The target was Swi5-dependent recombination DNA repair protein 1 from Amphibalanus amphitrite, possibly a single domain of it: MQVLALICFAGSLMLARAQHSLPELARLTGCWREAAQQALAELQQRLEARGQPTDMAQLLRHLGIDPHLVRYDTEEQEFLPPNGT

The starting design was a 94-residue minibinder: MDFEKLINKIKEALELAKKSGGASSEELKLLQNAAIKVLAILVASEDGEDSEELAKKVKEAIKESMPEEESKEQVEAFEEAVKKVKEAKKKAKQ

The predicted pose of the binder on its target:
């Protein structure tokens, strides 16, 4: 219920002013990368709760998502900062 | 589970996409597709009528948060992802 309401509320906001520069594009890209990282972590957590623990690298492979795209460090087994070095 | 934090990050990302007026970098498009795909899986994992209600709300949010051409593409990708998850759930019950 709370998830549905918030998603619909976010989608109803239409008053944004677009300003594009290279720093703004980088910030937008980082925001979406963080959203992808958090959605992946949530999915992994739900699989574990259902008795299906899944390695994140395996999950990304199954979904066809490049670990580099979402900045997942397979060696350290952790997500890197979405706007990162 | 930190679902409220995830919702806030998705909300923030949708708001920035509206501000950008459809930012077009290839990397950004790939990230949007990935995030929406995983969100579709999360929504489709809900059972029964809750899954259908959530799917309708997500499609409405996509349509309101993106230019029309871009939103049509993302709605189709979302619907396909939901369909695949439901098919996989059906096979797992057999």
């Amino acid at each position: 219920m709370q998830v549905l309401a918030l998603i619909c509320f976010a989608g109803s906001l239409m008053l944004a002013r677009a300003q594009h520069s290279l720093p703004e594009l980088a910030r937008l890209t980082g925001c979406w990368r963080e959203a992808a990282q958090q959605a992946l972590a949530e999915l992994q957590q739900r699989l574990e709760a259902r008795g299906q623990p899944t390695d994140m690298a395996q999950l990304l492979r199954h979904l066809g998502i490049d670990p580099h795209l979402v900045r997942y460090d397979t060696e350290e087994q952790e997500f890197l900062p979405p706007n990162g070095t | 589970m930190d679902f409220e934090k995830l919702i806030n990050k998705i909300k923030e990302a949708l708001e920035l996409a509206k501000k950008s007026g459809g930012a077009s970098s290839e990397e950004l498009k790939l990230l949007q597709n990935a995030a929406i795909k995983v969100l579709a899986i999360l929504v489709a994992s809900e059972d029964g009528e809750d899954s259908e209600e959530l799917a309708k709300k997500v499609k409405e949010a996509i349509k309101e948060s993106m230019p029309e051409e871009e939103s049509k593409e993302q709605v189709e990708a979302f619907e396909e992802a939901v369909k695949k998850v439901k098919e996989a759930k059906k096979k797992a019950k057999q």

The site was mostly helical, covering target residues from Leu25 to Arg50 and a patch formed by Leu63, Ile65 and Leu69. The binder's first two helices lay against nonpolar target residues such as Leu28, Trp32 and Leu43, and the binder made salt bridges to Arg33, Glu34 and Arg46. All structures here were modeled, so every effect on binding is a prediction rather than a measurement.

The first mutant combined the binder edits Ser20→Arg and Lys37→Tyr, and its predicted affinity was far lower than that of the start. Ser20 had contacted target His20, with a backbone hydrogen bond, while Lys37 had hydrogen-bonded to the backbone of target Leu63. The mutant could not be placed reliably on the target, and neither edit could be blamed alone.

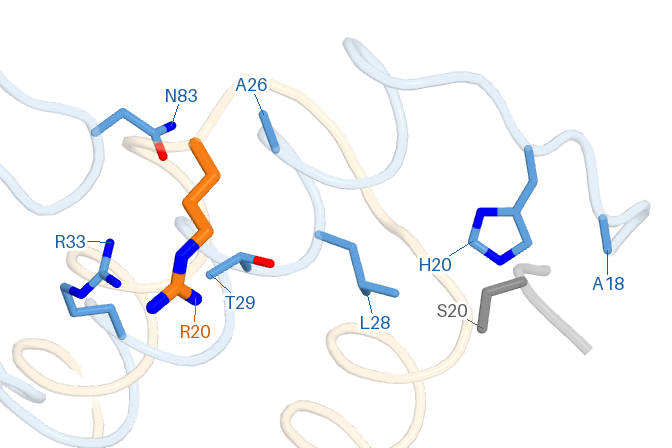
Ser20→Arg overlaid on the earlier pose, with the old side chain gray, the new one orange, and target residues including His20 and Leu28 blue. Dashes in these pictures mark polar contacts in a single prediction; the text follows the consensus of the predictions, so the two can differ.

Leu31→Glu, also made on the starting design, was predicted to be severely damaging. From helix 2, the leucine had rested against target Thr29, Arg33 and Leu69. No dependable pose emerged, but a carboxylate probably could not replace that nonpolar packing, even with an arginine nearby.

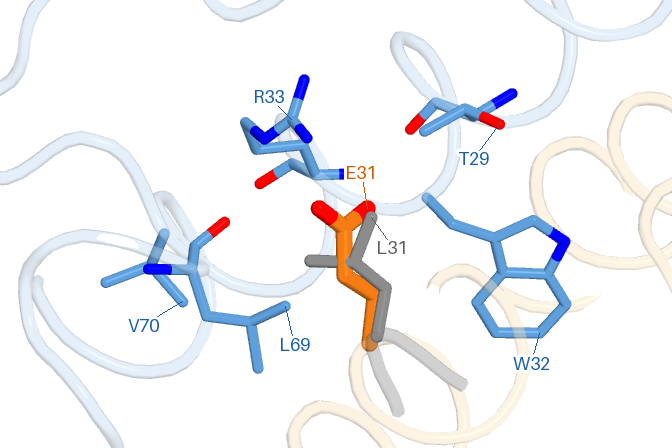
Leu31→Glu on the earlier pose, among target Thr29, Trp32, Arg33, Leu69 and Val70.

For Ala17→Tyr with Lys37→Gln, the predicted effect was positive. In helix 1, alanine had only grazed target Leu28, whereas the tyrosine packed against it. Glutamine preserved the hydrogen bond to the backbone of target Leu63. The binder shifted, and its Leu31 lost contact with target Thr29. Better coverage of the target leucine may have helped, although the edits were not separated. Both were carried forward in the current lead.

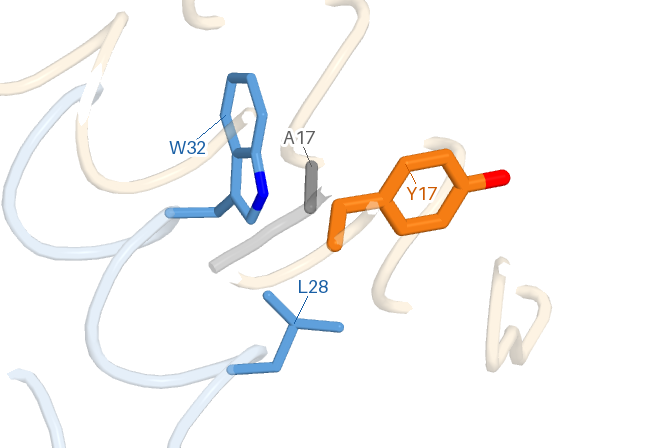
Ala17→Tyr beside target Leu28 and Trp32.

Pairing Leu28→Glu with Leu30→Phe in helix 2 gave much lower predicted affinity. Binder Leu28 had lain against target Leu28 and Trp32, and binder Leu30 against target Leu69. With no trustworthy model of the complex, either the new charge or the larger ring could have been responsible.

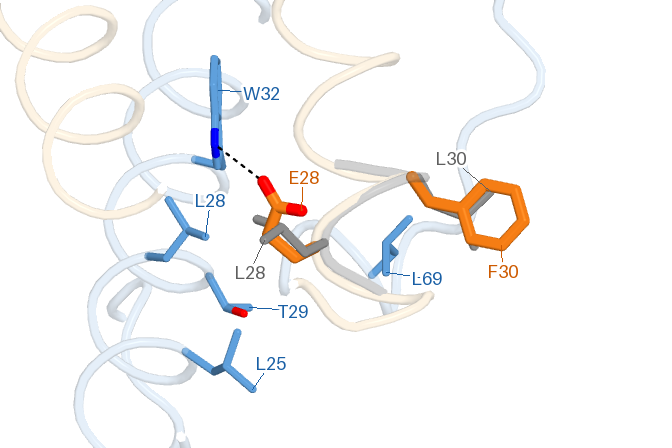
Leu28→Glu and Leu30→Phe with target Leu25, Leu28, Thr29, Trp32 and Leu69.

Leu28→Glu alone had a strongly negative predicted effect. The glutamate still reached target Leu28 but no longer packed against Trp32. The pose moved, and binder Ala13 lost its backbone hydrogen bond to that tryptophan. This edit was thus enough to account for the previous loss, probably because a charge sits poorly on so hydrophobic a surface.

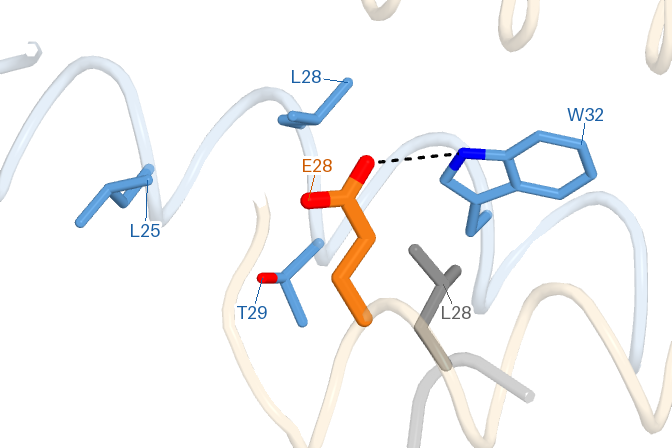
Leu28→Glu facing target Leu25, Leu28, Thr29 and Trp32.

Ser65→Ala, in helix 3, was predicted to be highly advantageous. Neither residue had a persistent contact with the target, so the interface did not explain the gain. Alanine favors helices more than serine does and may have steadied the binder's fold. This mutant became the current lead.

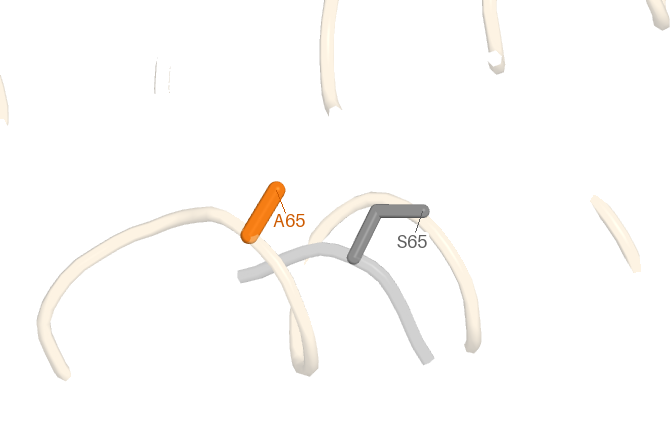
Ser65→Ala, with no target residue near enough to be drawn.

With Ser20→Lys and Leu42→Asp, predicted affinity fell sharply. Ser20 had only brushed target Glu24 and Leu28, but Leu42, in helix 2, had been seated against target Ala39, Glu42 and Leu43. The mutant's placement was uncertain. Aspartate was a plausible cause, since it would remove packing and set one acid beside another, but it was not tested alone.

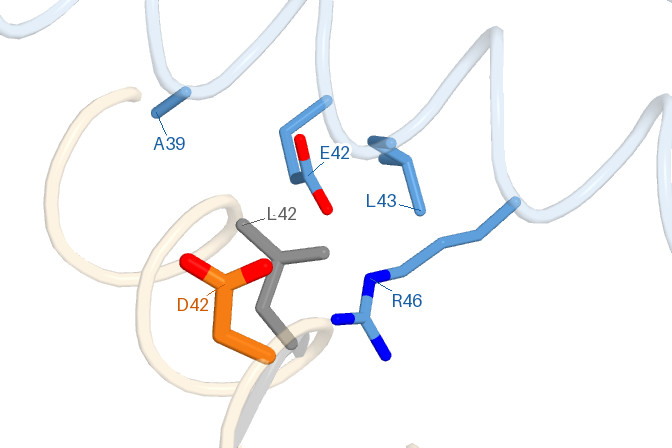
Leu42→Asp on the earlier pose, near target Ala39, Glu42, Leu43 and Arg46.

The predicted effect of Asp2→Ser with Tyr17→Phe was strongly negative. Binder position 2 stayed in marginal contact with target Glu42, phenylalanine met target Leu28 as tyrosine had, and binder Glu12 gained a contact with target Cys31. These contacts did not explain the loss. The aspartate's charge or the tyrosine's hydroxyl may have mattered in some other way.

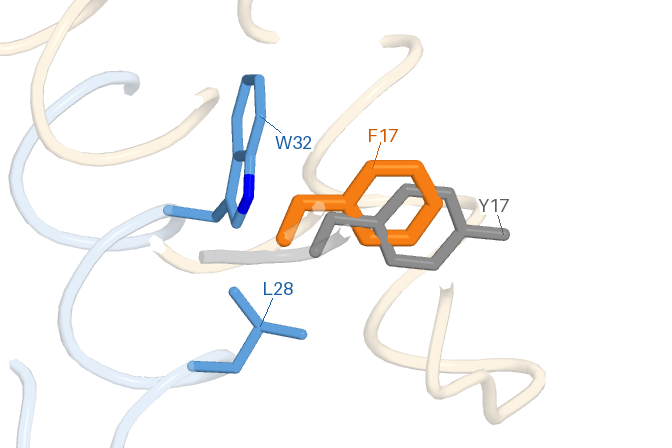
Tyr17→Phe next to target Leu28 and Trp32.

Ile10→Phe with Leu28→Phe was predicted to be tolerated, leaving affinity about unchanged. Ile10 had only skimmed target Trp32 and Ala35, whereas Phe10 packed against the tryptophan. Phe28 kept target Leu28 and Trp32 and added Leu25 and Thr29, while binder Glu27 lost its contact with Thr29. The region apparently had room for aromatic rings, but the extra packing brought no net benefit, and the current lead was retained.

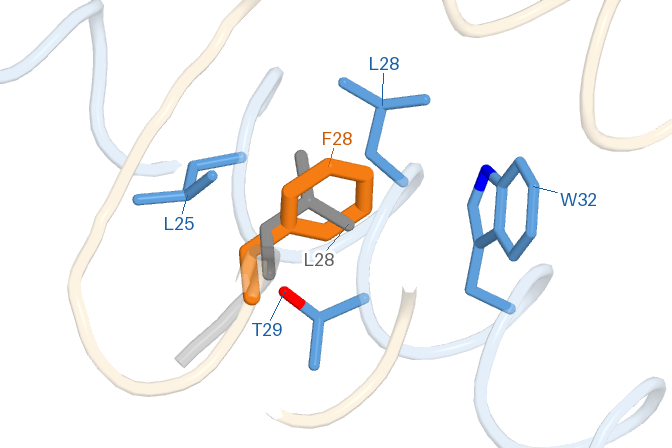
Leu28→Phe with target Leu25, Leu28, Thr29 and Trp32, the old binder overlaid on the new pose.

With Ala23→Ile and Ser45→Leu, predicted affinity was higher. In the loop between the first two helices, alanine had scarcely reached target Leu25 and Leu28; isoleucine packed against Ser21, Glu24 and Leu25. At the end of helix 2, Leu45 lightly touched target Leu43 and Arg50, where serine had made no lasting contact in the current lead. Binder Leu28, Leu31 and Leu42 gained contacts with target Leu25, Thr29 and Arg46, respectively, while binder Leu16 and Tyr17 stopped packing against target Leu28. Added nonpolar surface at both ends of the interface may have seated the binder better, though neither edit could be credited alone. Both joined the current lead.

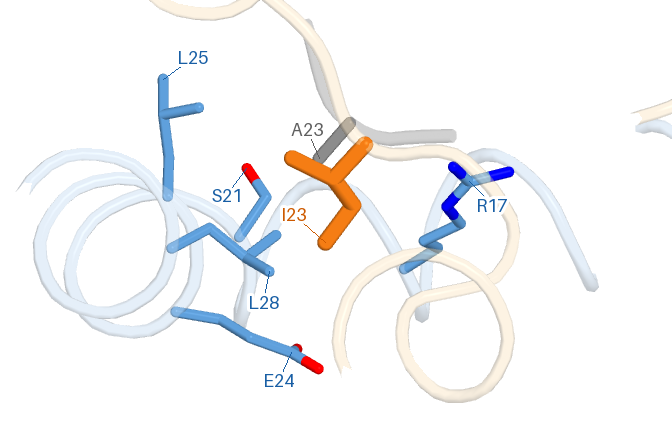
Ala23→Ile among target Arg17, Ser21, Glu24, Leu25 and Leu28.

Ile10→Val and Leu16→Glu, both in helix 1, were together predicted to be very damaging. Ile10 had made glancing contact with target Trp32 and Ala35, and Leu16 had leaned on target Cys31. The mutant had no reliable pose, leaving open whether the shorter side chain or the new charge mattered more.

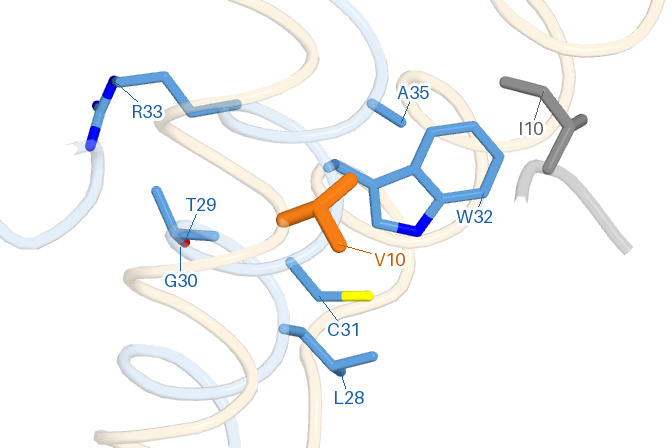
Ile10→Val on the earlier pose, near target Cys31, Trp32 and Ala35.

Ala35→Val, in the middle of helix 2, lowered predicted affinity. Valine kept the alanine's contacts with target Trp32 and Ala36 and added target Ala35. Binder Tyr17 and Leu45 gained packing with target Leu28 and Arg50, respectively, and binder Gln37 regained a hydrogen bond to target Leu63 that the current lead lacked. However, binder Leu28 and Leu31 lost target Leu25 and Thr29. The bulkier, β-branched side chain, also less suited to a helix, may have disturbed a close fit.

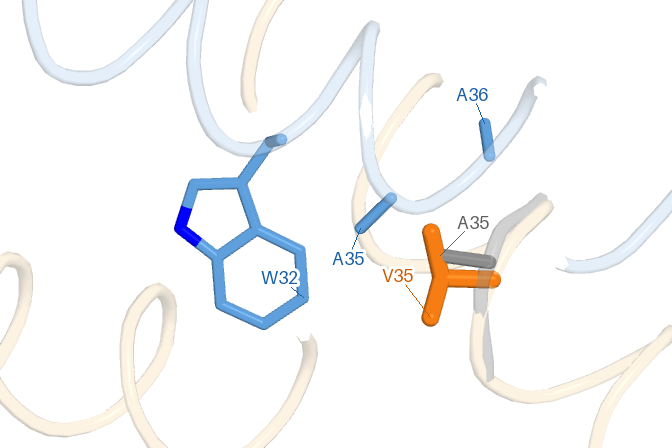
Ala35→Val against target Trp32, Ala35 and Ala36.

The mutant carrying Met1→Asn and Ala13→Asn had far lower predicted affinity and could not be positioned with confidence. The terminal methionine had rested on target Glu42, while Ala13 in helix 1 had both packing and a backbone hydrogen bond with target Trp32. A larger, polar residue might fit badly so near the ring, though its effect was not isolated.

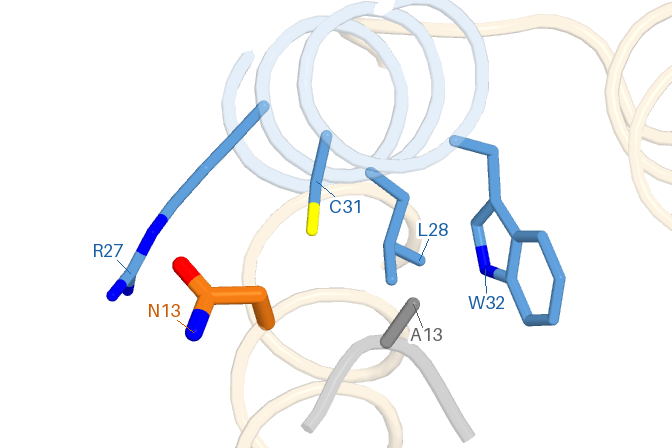
Ala13→Asn on the earlier pose, beside target Arg27, Leu28, Cys31 and Trp32.

For Glu15→Lys in helix 1, the predicted effect was strongly negative. The glutamate had no consistent target contact and the mutant's pose was uncertain, so contacts offered no explanation. Reversing the charge may have repelled nearby target Arg27 or unsettled the binder itself.

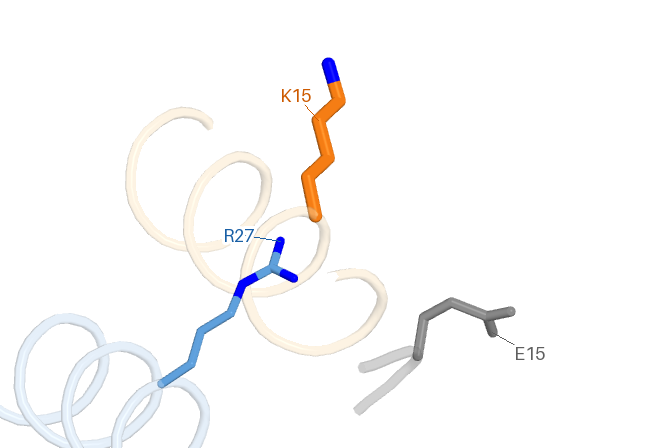
Glu15→Lys on the earlier pose, with target Arg27.

Combining Leu6→Ile with Ala13→Leu greatly reduced predicted affinity and left no convincing pose. Leu6, early in helix 1, had packed against target Gln38, Ala39 and Glu42, and Ala13 against Trp32. Both larger residues tried at position 13 had now accompanied heavy losses, suggesting limited room, although each came with a second edit.

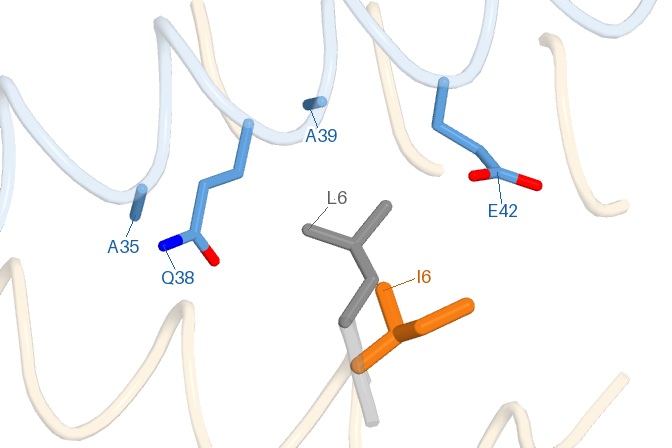
Leu6→Ile on the earlier pose, near target Ala35, Gln38, Ala39 and Glu42.

Leu16→Glu by itself was predicted to be severely damaging, showing that the earlier loss had not required Ile10→Val. No dependable complex was obtained. Glutamate was probably a poor substitute for the leucine's nonpolar contact with target Cys31.

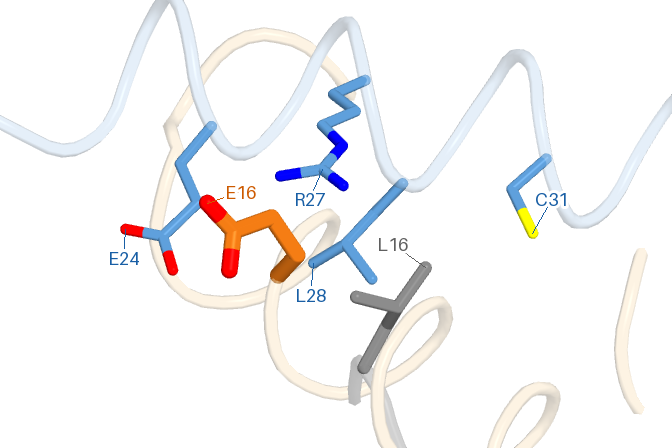
Leu16→Glu on the earlier pose, among target Glu24, Arg27, Leu28 and Cys31.

The best design overall carried Ala17→Tyr, Ala23→Ile, Lys37→Gln, Ser45→Leu and Ser65→Ala, with a confidently modeled interface and far higher predicted affinity than the start: MDFEKLINKIKEALELYKKSGGISSEELKLLQNAAIQVLAILVALEDGEDSEELAKKVKEAIKEAMPEEESKEQVEAFEEAVKKVKEAKKKAKQ

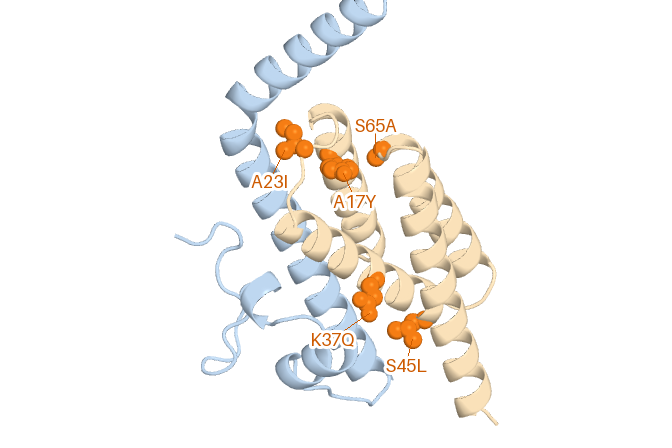
The final complex, with the target pale blue, the binder pale orange and the side chains that differ from the start as orange spheres.

The predictions favored a nonpolar binder face centered on target Trp32. Binder Leu16, Leu28 and Leu31 had the clearest support, since glutamate at any one of them was predicted to be highly damaging. Binder Leu6, Val38, Ile41 and Leu42 extended the packing toward target Ala39 and Leu43, while binder Lys9, Glu27 and Glu46 formed salt bridges with target Glu34, Arg33 and Arg46, respectively.

Alanine was favored at binder position 35, possibly at 13, and away from the interface at 65. Tyr17 with Gln37, and Ile23 with Leu45, were favored as pairs, whereas phenylalanines at 10 and 28 were merely tolerated. The predictions argued against placing charges on the nonpolar face, enlarging the alanines beside target Trp32, or reversing the charge of binder Glu15.